Scientist: The target is tRNA 2-selenouridine synthase from Gammaproteobacteria: MQERHTEQDYRALLIADTPIIDVRAPIEFEQGAMPAAINLPLMNNDERAAVGTCYKQQGSDAALALGHKLVAGEIRQQRMDAWRAACLQNPQGILCCARGGQRSHIVQRWLHEAGIDYPLVDGGYKALRQTAIQATIELAQKPIVLIGGCTGSGKRC

The starting design is a 65-residue minibinder: NKIEEIVKLLVQLFKFEVKRKDEEYLKILIKALVSTAKEISDKDPEKAEILKKLAEKVKKILKEQ

Structure prediction before any mutation:
């Protein structure tokens, strides 16, 4: 059983300016993305819309099958080539989709089958966005406790 | 260094949401930037000034919406 590589330390990802391969559709990326992200979608806007409609009308199994049909053959190979190049250029990077859903897991699995082990953001863009918002609220409301006067050999409080 | 990490985080938070121009978020971000700048001003005035300048940039963006 292949071990999954996921990351949950969202604040560390923000602080490190971690390179992100964002596999969401372009319309999702345009509405909000991490600063270090590049958009290499699993599905383009039309394909995402078709799969989303299929999901609502026929359920998740049908939507998954349609997604695999749309992203197949030469289209899959072209997108795979782009992902491979980006992963090799960014060995410390990470995959991201909307909510830690199927899209990033599919790309991760395809990369693994091609010999590239690459982590993904557990919880996706939504988790990163929620972490950023929460951190902003916390910094706006609470004084920062600095340890400068109570550390070192002196140990003052 | 904790001051350095907090400043790096605030710079990333500025970059993250300025594009979306969410008015409520921008107001909270201004407060976070100003509050942090005040807190660290005695220990790292240079980084405090960076945060103050970022707060002014957010205020300008908010006025132009």
């Amino acid at each position: 059983m292949q071990e999954r590589h996921t990351e949950q330390d969202y604040r560390a990802l923000l602080i490190a300016d971690t390179p992100i391969i964002d596999v969401r559709a372009p319309i999702e990326f345009e509405q909000g993305a991490m600063p270090a992200a590049i958009n290499l979608p699993l599905m383009n806007n039309d394909e995402r819309a078709a799969v989303g409609t299929c999901y609502k009308q026929q359920g998740s199994d049908a939507a998954l099958a349609l997604g695999h049909k749309l992203v197949a053959g030469e289209i899959r190979q072209q997108r795979m080539d782009a992902w491979r190049a980006a992963c090799l250029q960014n060995p410390q990077g990470i995959l991201c989709c909307a909510r830690g859903g199927q899209r990033s897991h599919i790309v991760q699995r395809w990369l693994h089958e091609a010999g590239i082990d690459y982590p993904l953001v557990d919880g996706g863009y939504k988790a990163l966005r929620q972490t950023a918002i929460q951190a902003t609220i916390e910094l706006a409301q609470k004084p920062i406790v600095l340890i400068g006067g109570c550390t070192g050999s002196g140990k003052r409080c | 260094n904790k001051i350095e990490e907090i400043v790096k985080l605030l710079v990333q938070l500025f970059k993250f949401e300025v594009k979306r121009k969410d008015e409520e978020y921008l107001k909270i971000l201004i407060k976070a930037l100003v509050s942090t700048a005040k807190e660290i001003s005695d220990k790292d005035p240079e980084k405090a000034e960076i945060l103050k300048k970022l707060a002014e940039k957010v205020k300008k963006i908010l006025k132009e919406q």

How does it sit?

Colleague: The structures, like every gain, loss or lack of change, are computed estimates rather than measurements. On the binder's first helix, Leu9 meets target Leu14 and Ile15, Leu13 lies against the target helix around Ala135, and Phe16 nestles by target Tyr125 and Arg129. Binder Glu17 forms a salt bridge with that arginine. The second helix runs along target Ile133 to Ile144. This is our first reference, the best design so far, on which swaps are made.

Scientist: What about arginine in place of Lys2 and valine in place of Ala32?

Colleague: Lys2 hydrogen-bonds to the backbone of target Val145, and Ala32 rests against target Leu139 and Ala140. The predicted effect is strongly negative, with no reliable pose. Valine may crowd a close approach between helices, but either swap could be responsible.

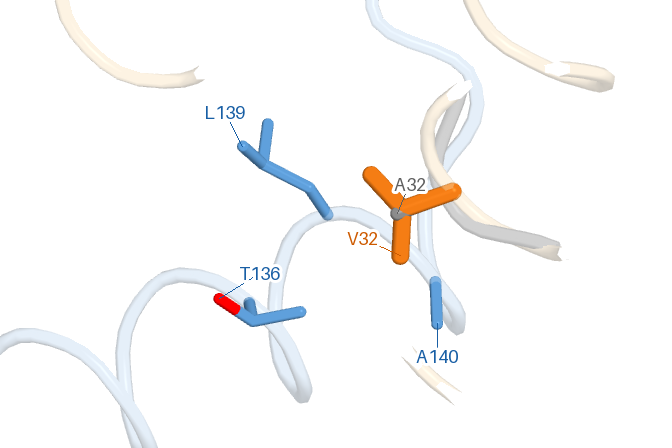
Valine in place of Ala32 near target Thr136, Leu139 and Ala140, with the old side chain gray, the new one orange and target residues blue. Only one of the repeated predictions is pictured each time, with dashes for its possible hydrogen bonds; the text follows the consensus of the predictions, so the two can differ.

Scientist: And methionine in place of Lys8, histidine in place of Ala32 and leucine in place of Lys43?

Colleague: Lys8 touches target Ile15, Ala32 meets target Leu139 and Ala140, and Lys43 has no lasting contact. Predicted affinity decreases, and the binder's placement becomes uncertain. Bulk at position 32 is again a suspect.

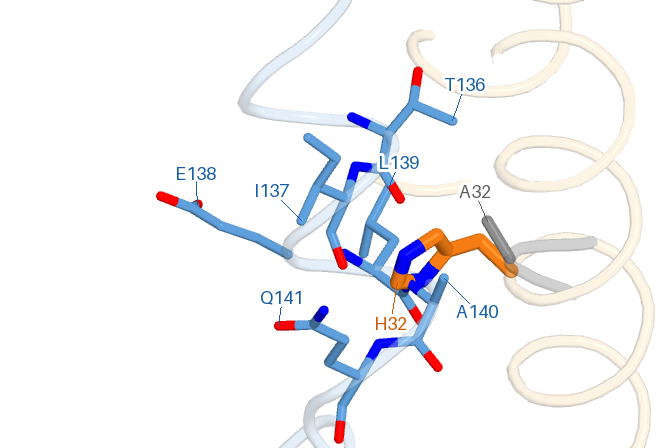
Histidine in place of Ala32, overlaid on the reference pose near target Leu139 and Ala140.

Scientist: What happens with histidine in place of Leu9 and methionine in place of Tyr25?

Colleague: Leu9 covers target Leu14 and Ile15, while Tyr25 leans on target Ile133. The modelled interaction gets much weaker, and no clear arrangement emerges. A polar ring may suit the greasy patch by position 9 poorly, though losing the tyrosine could matter too.

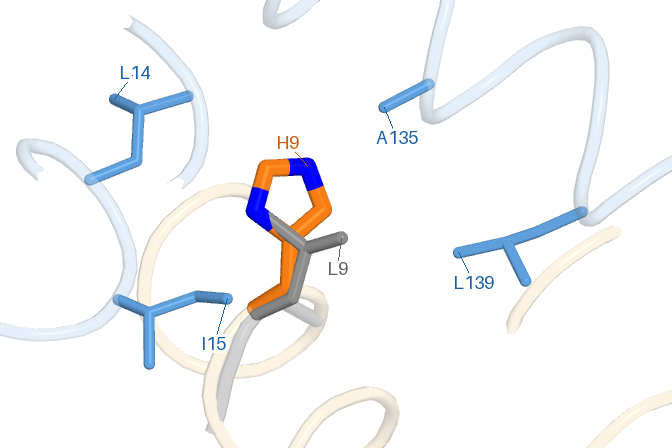
Histidine in place of Leu9, overlaid on the reference pose beside target Leu14 and Ile15.

Scientist: What about asparagine in place of Leu13, alone?

Colleague: Leu13 contacts target Ala132, Ala135 and Thr136. Predicted affinity is about unchanged, and the reference stays. However, the binder adopts a different pose, where Asn13 has no consistent partner, so this says little about whether the original site tolerates asparagine.

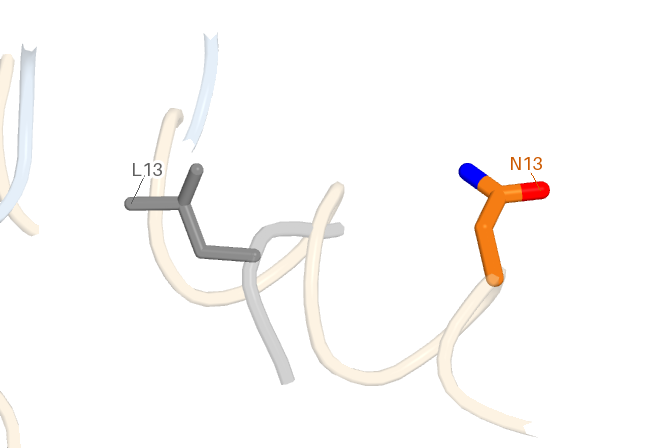
Asparagine in place of Leu13, with the old binder overlaid on the new pose.

Scientist: How about methionine in place of Lys2, aspartate in place of Glu5 and threonine in place of Gln12?

Colleague: Lys2 bonds to the backbone of target Val145, Glu5 grazes target Ile15, and Gln12 lies against target Asp17. The predicted effect is strongly positive, and this design becomes the reference. Thr12 touches target Leu14 and hydrogen-bonds to its backbone, Asp5 settles against target Ile15, and Met2 loses contact. A short side chain can hydrogen-bond while giving up little flexibility, which may help, but the gain belongs to all three swaps together.

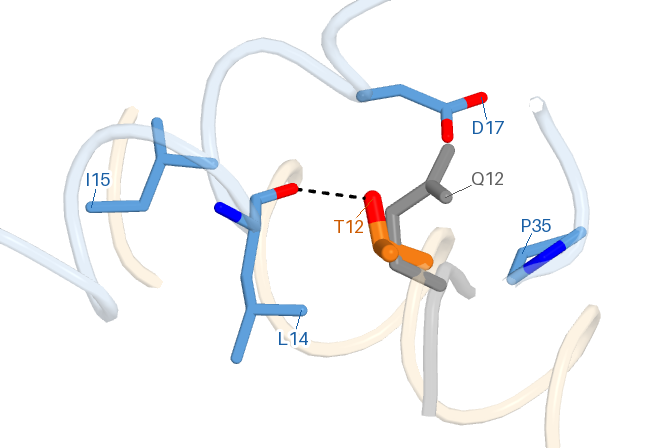
Threonine in place of Gln12, near target Leu14, Ile15 and Asp17.

Scientist: And valine in place of Thr36?

Colleague: Thr36 only brushes target Leu139. The predicted effect is roughly neutral, so threonine stays. Valine makes fuller contact with that leucine, apparently without adding much.

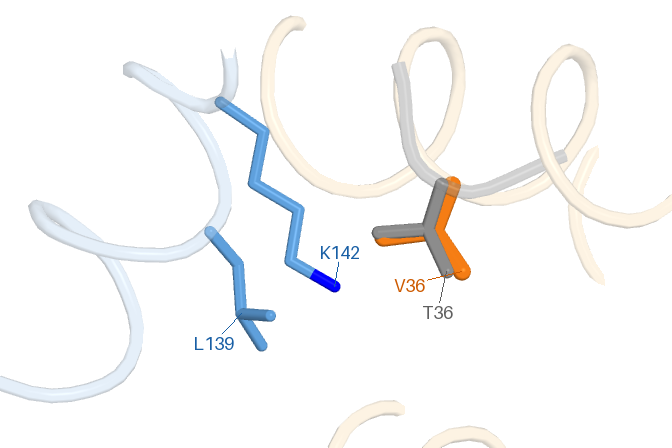
Valine in place of Thr36, near target Leu139 and Lys142.

Scientist: What does alanine in place of Ser35 do?

Colleague: Ser35 also has only a glancing contact with target Leu139. Predicted affinity decreases sharply, leaving no dependable pose. The hydroxyl may matter, but the contacts don't explain how.

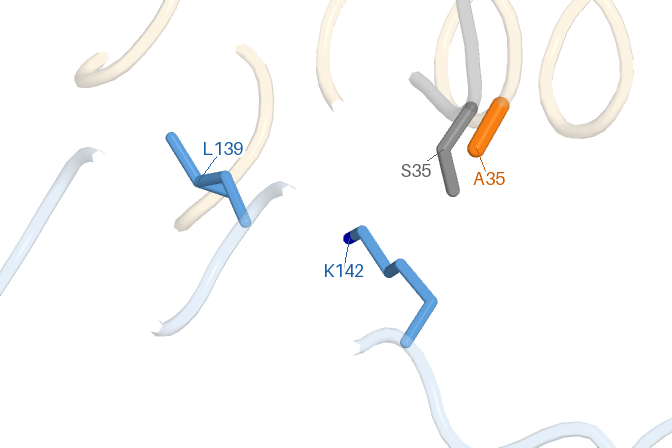
Alanine in place of Ser35, overlaid on the reference pose near target Leu139 and Lys142.

Scientist: What about methionine in place of both Asp5 and Leu10?

Colleague: Asp5 sits against target Ile15, and Leu10 against target Leu139. The modelled interaction gets far weaker, and the binder cannot be placed with confidence. Longer, flexible chains may fit these spots less well, though neither swap is isolated.

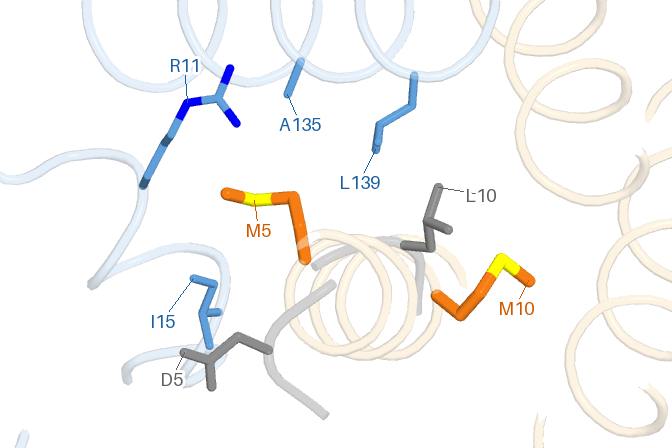
Methionine in place of Asp5 and Leu10, overlaid on the reference pose near target Ile15 and Leu139.

Scientist: And glutamine in place of Arg20, with tyrosine in place of Ile28?

Colleague: Arg20 lies against target Arg129, positive charge beside positive charge, and Ile28 touches target Thr136 and Ile137. Predicted affinity increases, making this the reference. Gln20 keeps the arginine contact without the charge, while Tyr28 spans target Ile137 and Ala140. Less repulsion, the ring's broad surface or both could explain it.

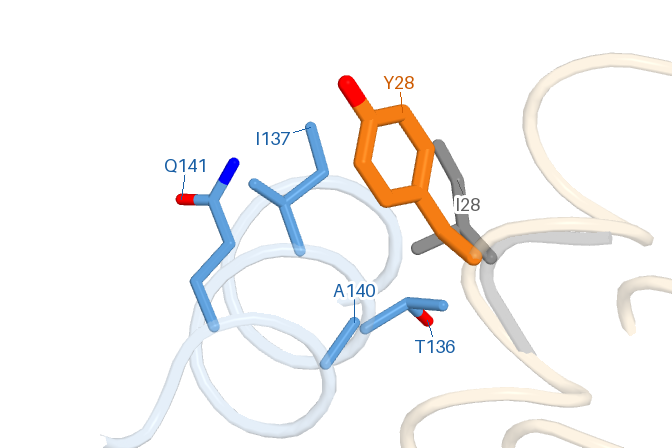
Tyrosine in place of Ile28, near target Thr136, Ile137 and Ala140.

Scientist: How does aspartate in place of Tyr25 fare?

Colleague: Tyr25 rests on target Ile133. The predicted effect is heavily negative, and the pose is unresolved. A short, charged group probably cannot replace a ring covering a hydrophobic side chain.

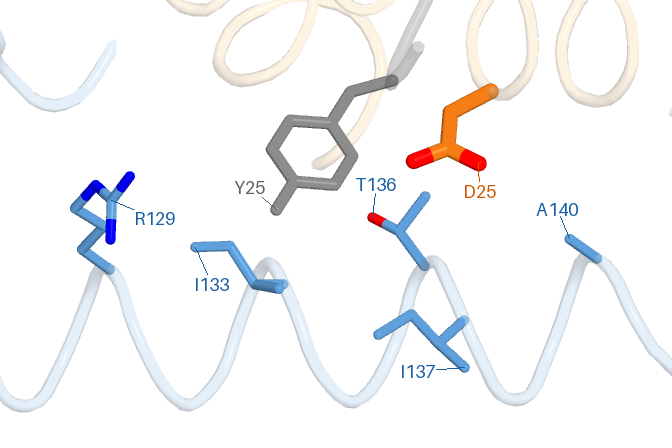
Aspartate in place of Tyr25, near target Arg129, Ile133 and Ile137.

Scientist: What about phenylalanine in place of Leu13, tyrosine in place of Phe16 and alanine in place of Glu39?

Colleague: Leu13 meets target Ala132, Ala135 and Thr136. Phe16 sits among target Ala33, Met34, Pro35, Tyr125, Arg129 and Ala132, and Glu39 skims target Lys142. There is a large decrease in predicted affinity. Phe13 keeps leucine's partners, and Ala39 grazes target Ile147. Tyr16 hydrogen-bonds to target Tyr125 and Arg129 but leaves Ala132, and binder Glu17 loses its salt bridge. Two enlarged neighbours might strain the fit, but the contacts single out no cause.

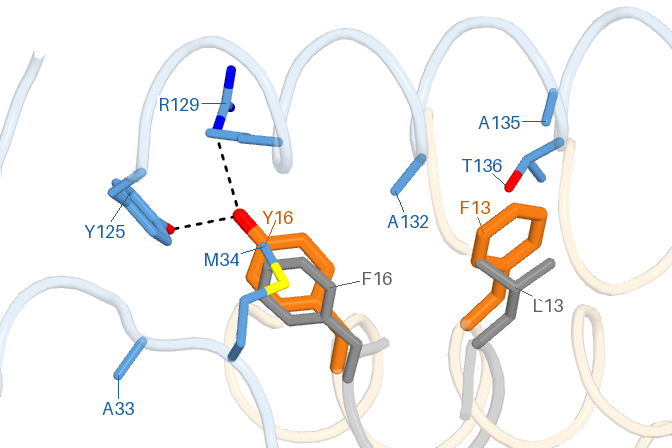
Tyrosine in place of Phe16 and phenylalanine in place of Leu13, near target Tyr125, Arg129 and Ala132.

Scientist: And leucine in place of both Lys8 and Tyr28, plus valine in place of Ala32?

Colleague: Lys8 touches target Ile15, Tyr28 covers target Ile137 and Ala140, and Ala32 meets target Leu139 and Ala140. The modelled interaction gets much weaker. Leu8 scarcely reaches its partner, while Leu28 and Val32 both add target Thr136. Binder Gln20 and Glu39 gain hydrogen bonds, to target Tyr125 and the Ile144 backbone respectively. Yet binder Leu10 loses target Leu139, and binder Leu13 loses target Ala135 and Thr136. Perhaps valine wedges the first helix away, costing more than the new bonds return.

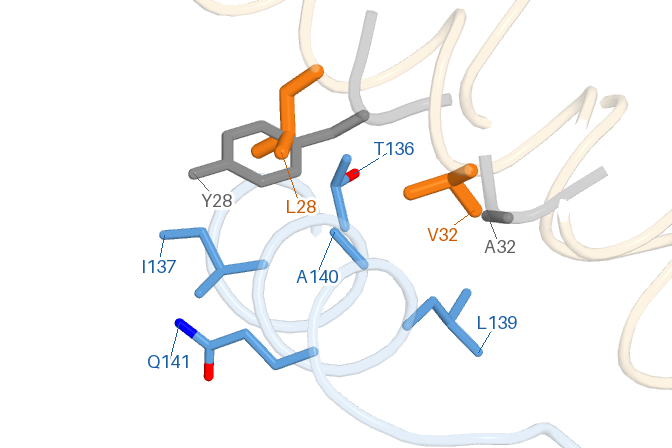
Leucine in place of Tyr28 and valine in place of Ala32, near target Thr136, Leu139 and Ala140.

Scientist: What of phenylalanine in place of Lys8, isoleucine in place of Leu9 and methionine in place of Ala32?

Colleague: Lys8 and Leu9 share target Ile15, with Leu9 also reaching target Arg11 and Leu14. Ala32 faces target Leu139 and Ala140. Predicted affinity decreases steeply, with no trustworthy placement. That fits crowding at position 32, although the reshaped side chains on the first helix could contribute.

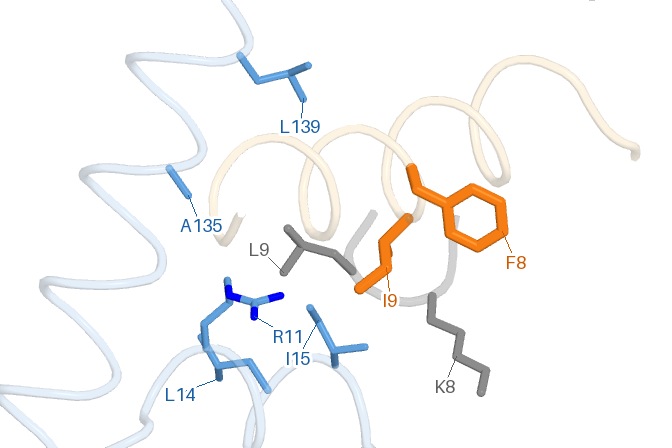
Isoleucine in place of Leu9 and phenylalanine in place of Lys8, near target Arg11, Leu14 and Ile15.

Scientist: How about just methionine in place of Leu13?

Colleague: Leucine lies over target Ala132, Ala135 and Thr136. The predicted effect is strongly negative. Methionine touches the same residues, so the contacts don't explain the loss; leucine's branched shape may simply fit better.

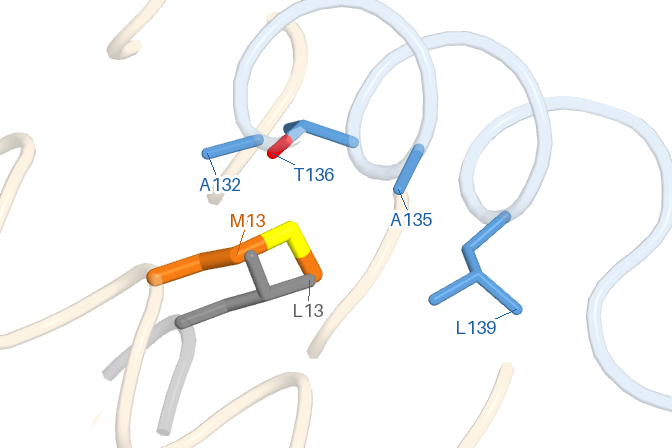
Methionine in place of Leu13, near target Ala132, Ala135 and Thr136.

Scientist: And just tyrosine in place of Phe16?

Colleague: Phe16 has target Ala33, Met34 and Pro35 around it, along with Tyr125, Arg129 and Ala132. The modelled interaction gets stronger, and this design becomes the reference. Tyr16 keeps all those contacts and hydrogen-bonds to target Tyr125 and Arg129, which seems to outweigh losing binder Glu17's salt bridge. The earlier loss with tyrosine therefore probably came from its companion swaps or the combination.

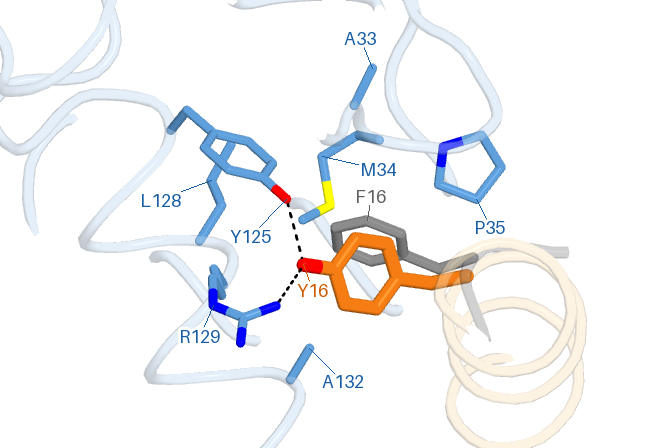
Tyrosine in place of Phe16, near target Met34, Pro35, Tyr125 and Arg129.

Scientist: What does glutamine in place of Leu13 do?

Colleague: Leu13 still covers target Ala132, Ala135 and Thr136. Predicted affinity decreases greatly, and no convincing pose remains. An amide likely suits this largely nonpolar patch poorly. Asparagine held level earlier, but only in a different pose.

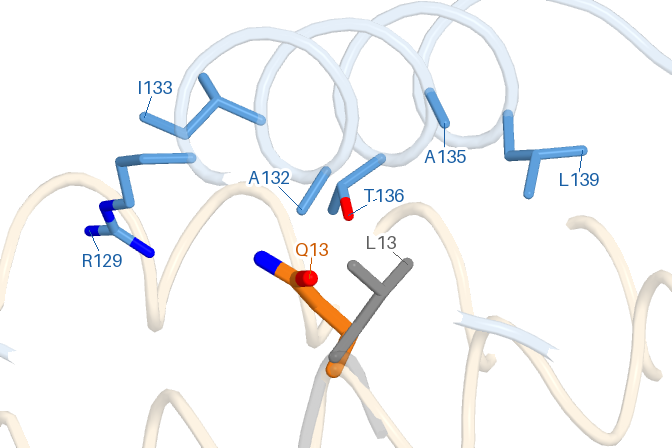
Glutamine in place of Leu13, near target Ala132, Ala135 and Thr136.

Scientist: Which design is best overall?

Colleague: The one carrying Met2, Asp5, Thr12, Tyr16, Gln20 and Tyr28, with a confidently modelled interface and predicted affinity far above the start: NMIEDIVKLLVTLFKYEVKQKDEEYLKYLIKALVSTAKEISDKDPEKAEILKKLAEKVKKILKEQ

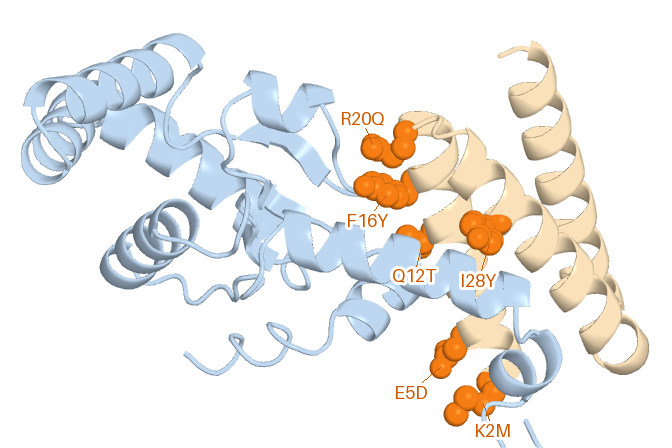
The final complex, with the target pale blue, the binder pale orange and side chains that differ from the start as orange spheres.

Scientist: So what does this target want from a binder?

Colleague: The predictions favor snug hydrophobic contact supported by hydrogen bonds. Single swaps give the clearest preferences: leucine at binder position 13, tyrosine at 16 bonding to target Tyr125 and Arg129, tyrosine rather than aspartate at 25 over target Ile133, and serine rather than alanine at 35.

Less certainly, combined swaps favor leucines at binder positions 9 and 10, aspartate at 5, threonine at 12 reaching the target backbone, a neutral residue at 20 and tyrosine at 28. The predictions argue against polar replacements on the hydrophobic patches and against enlarging Ala32: every design that does so fares worse, though always alongside other swaps.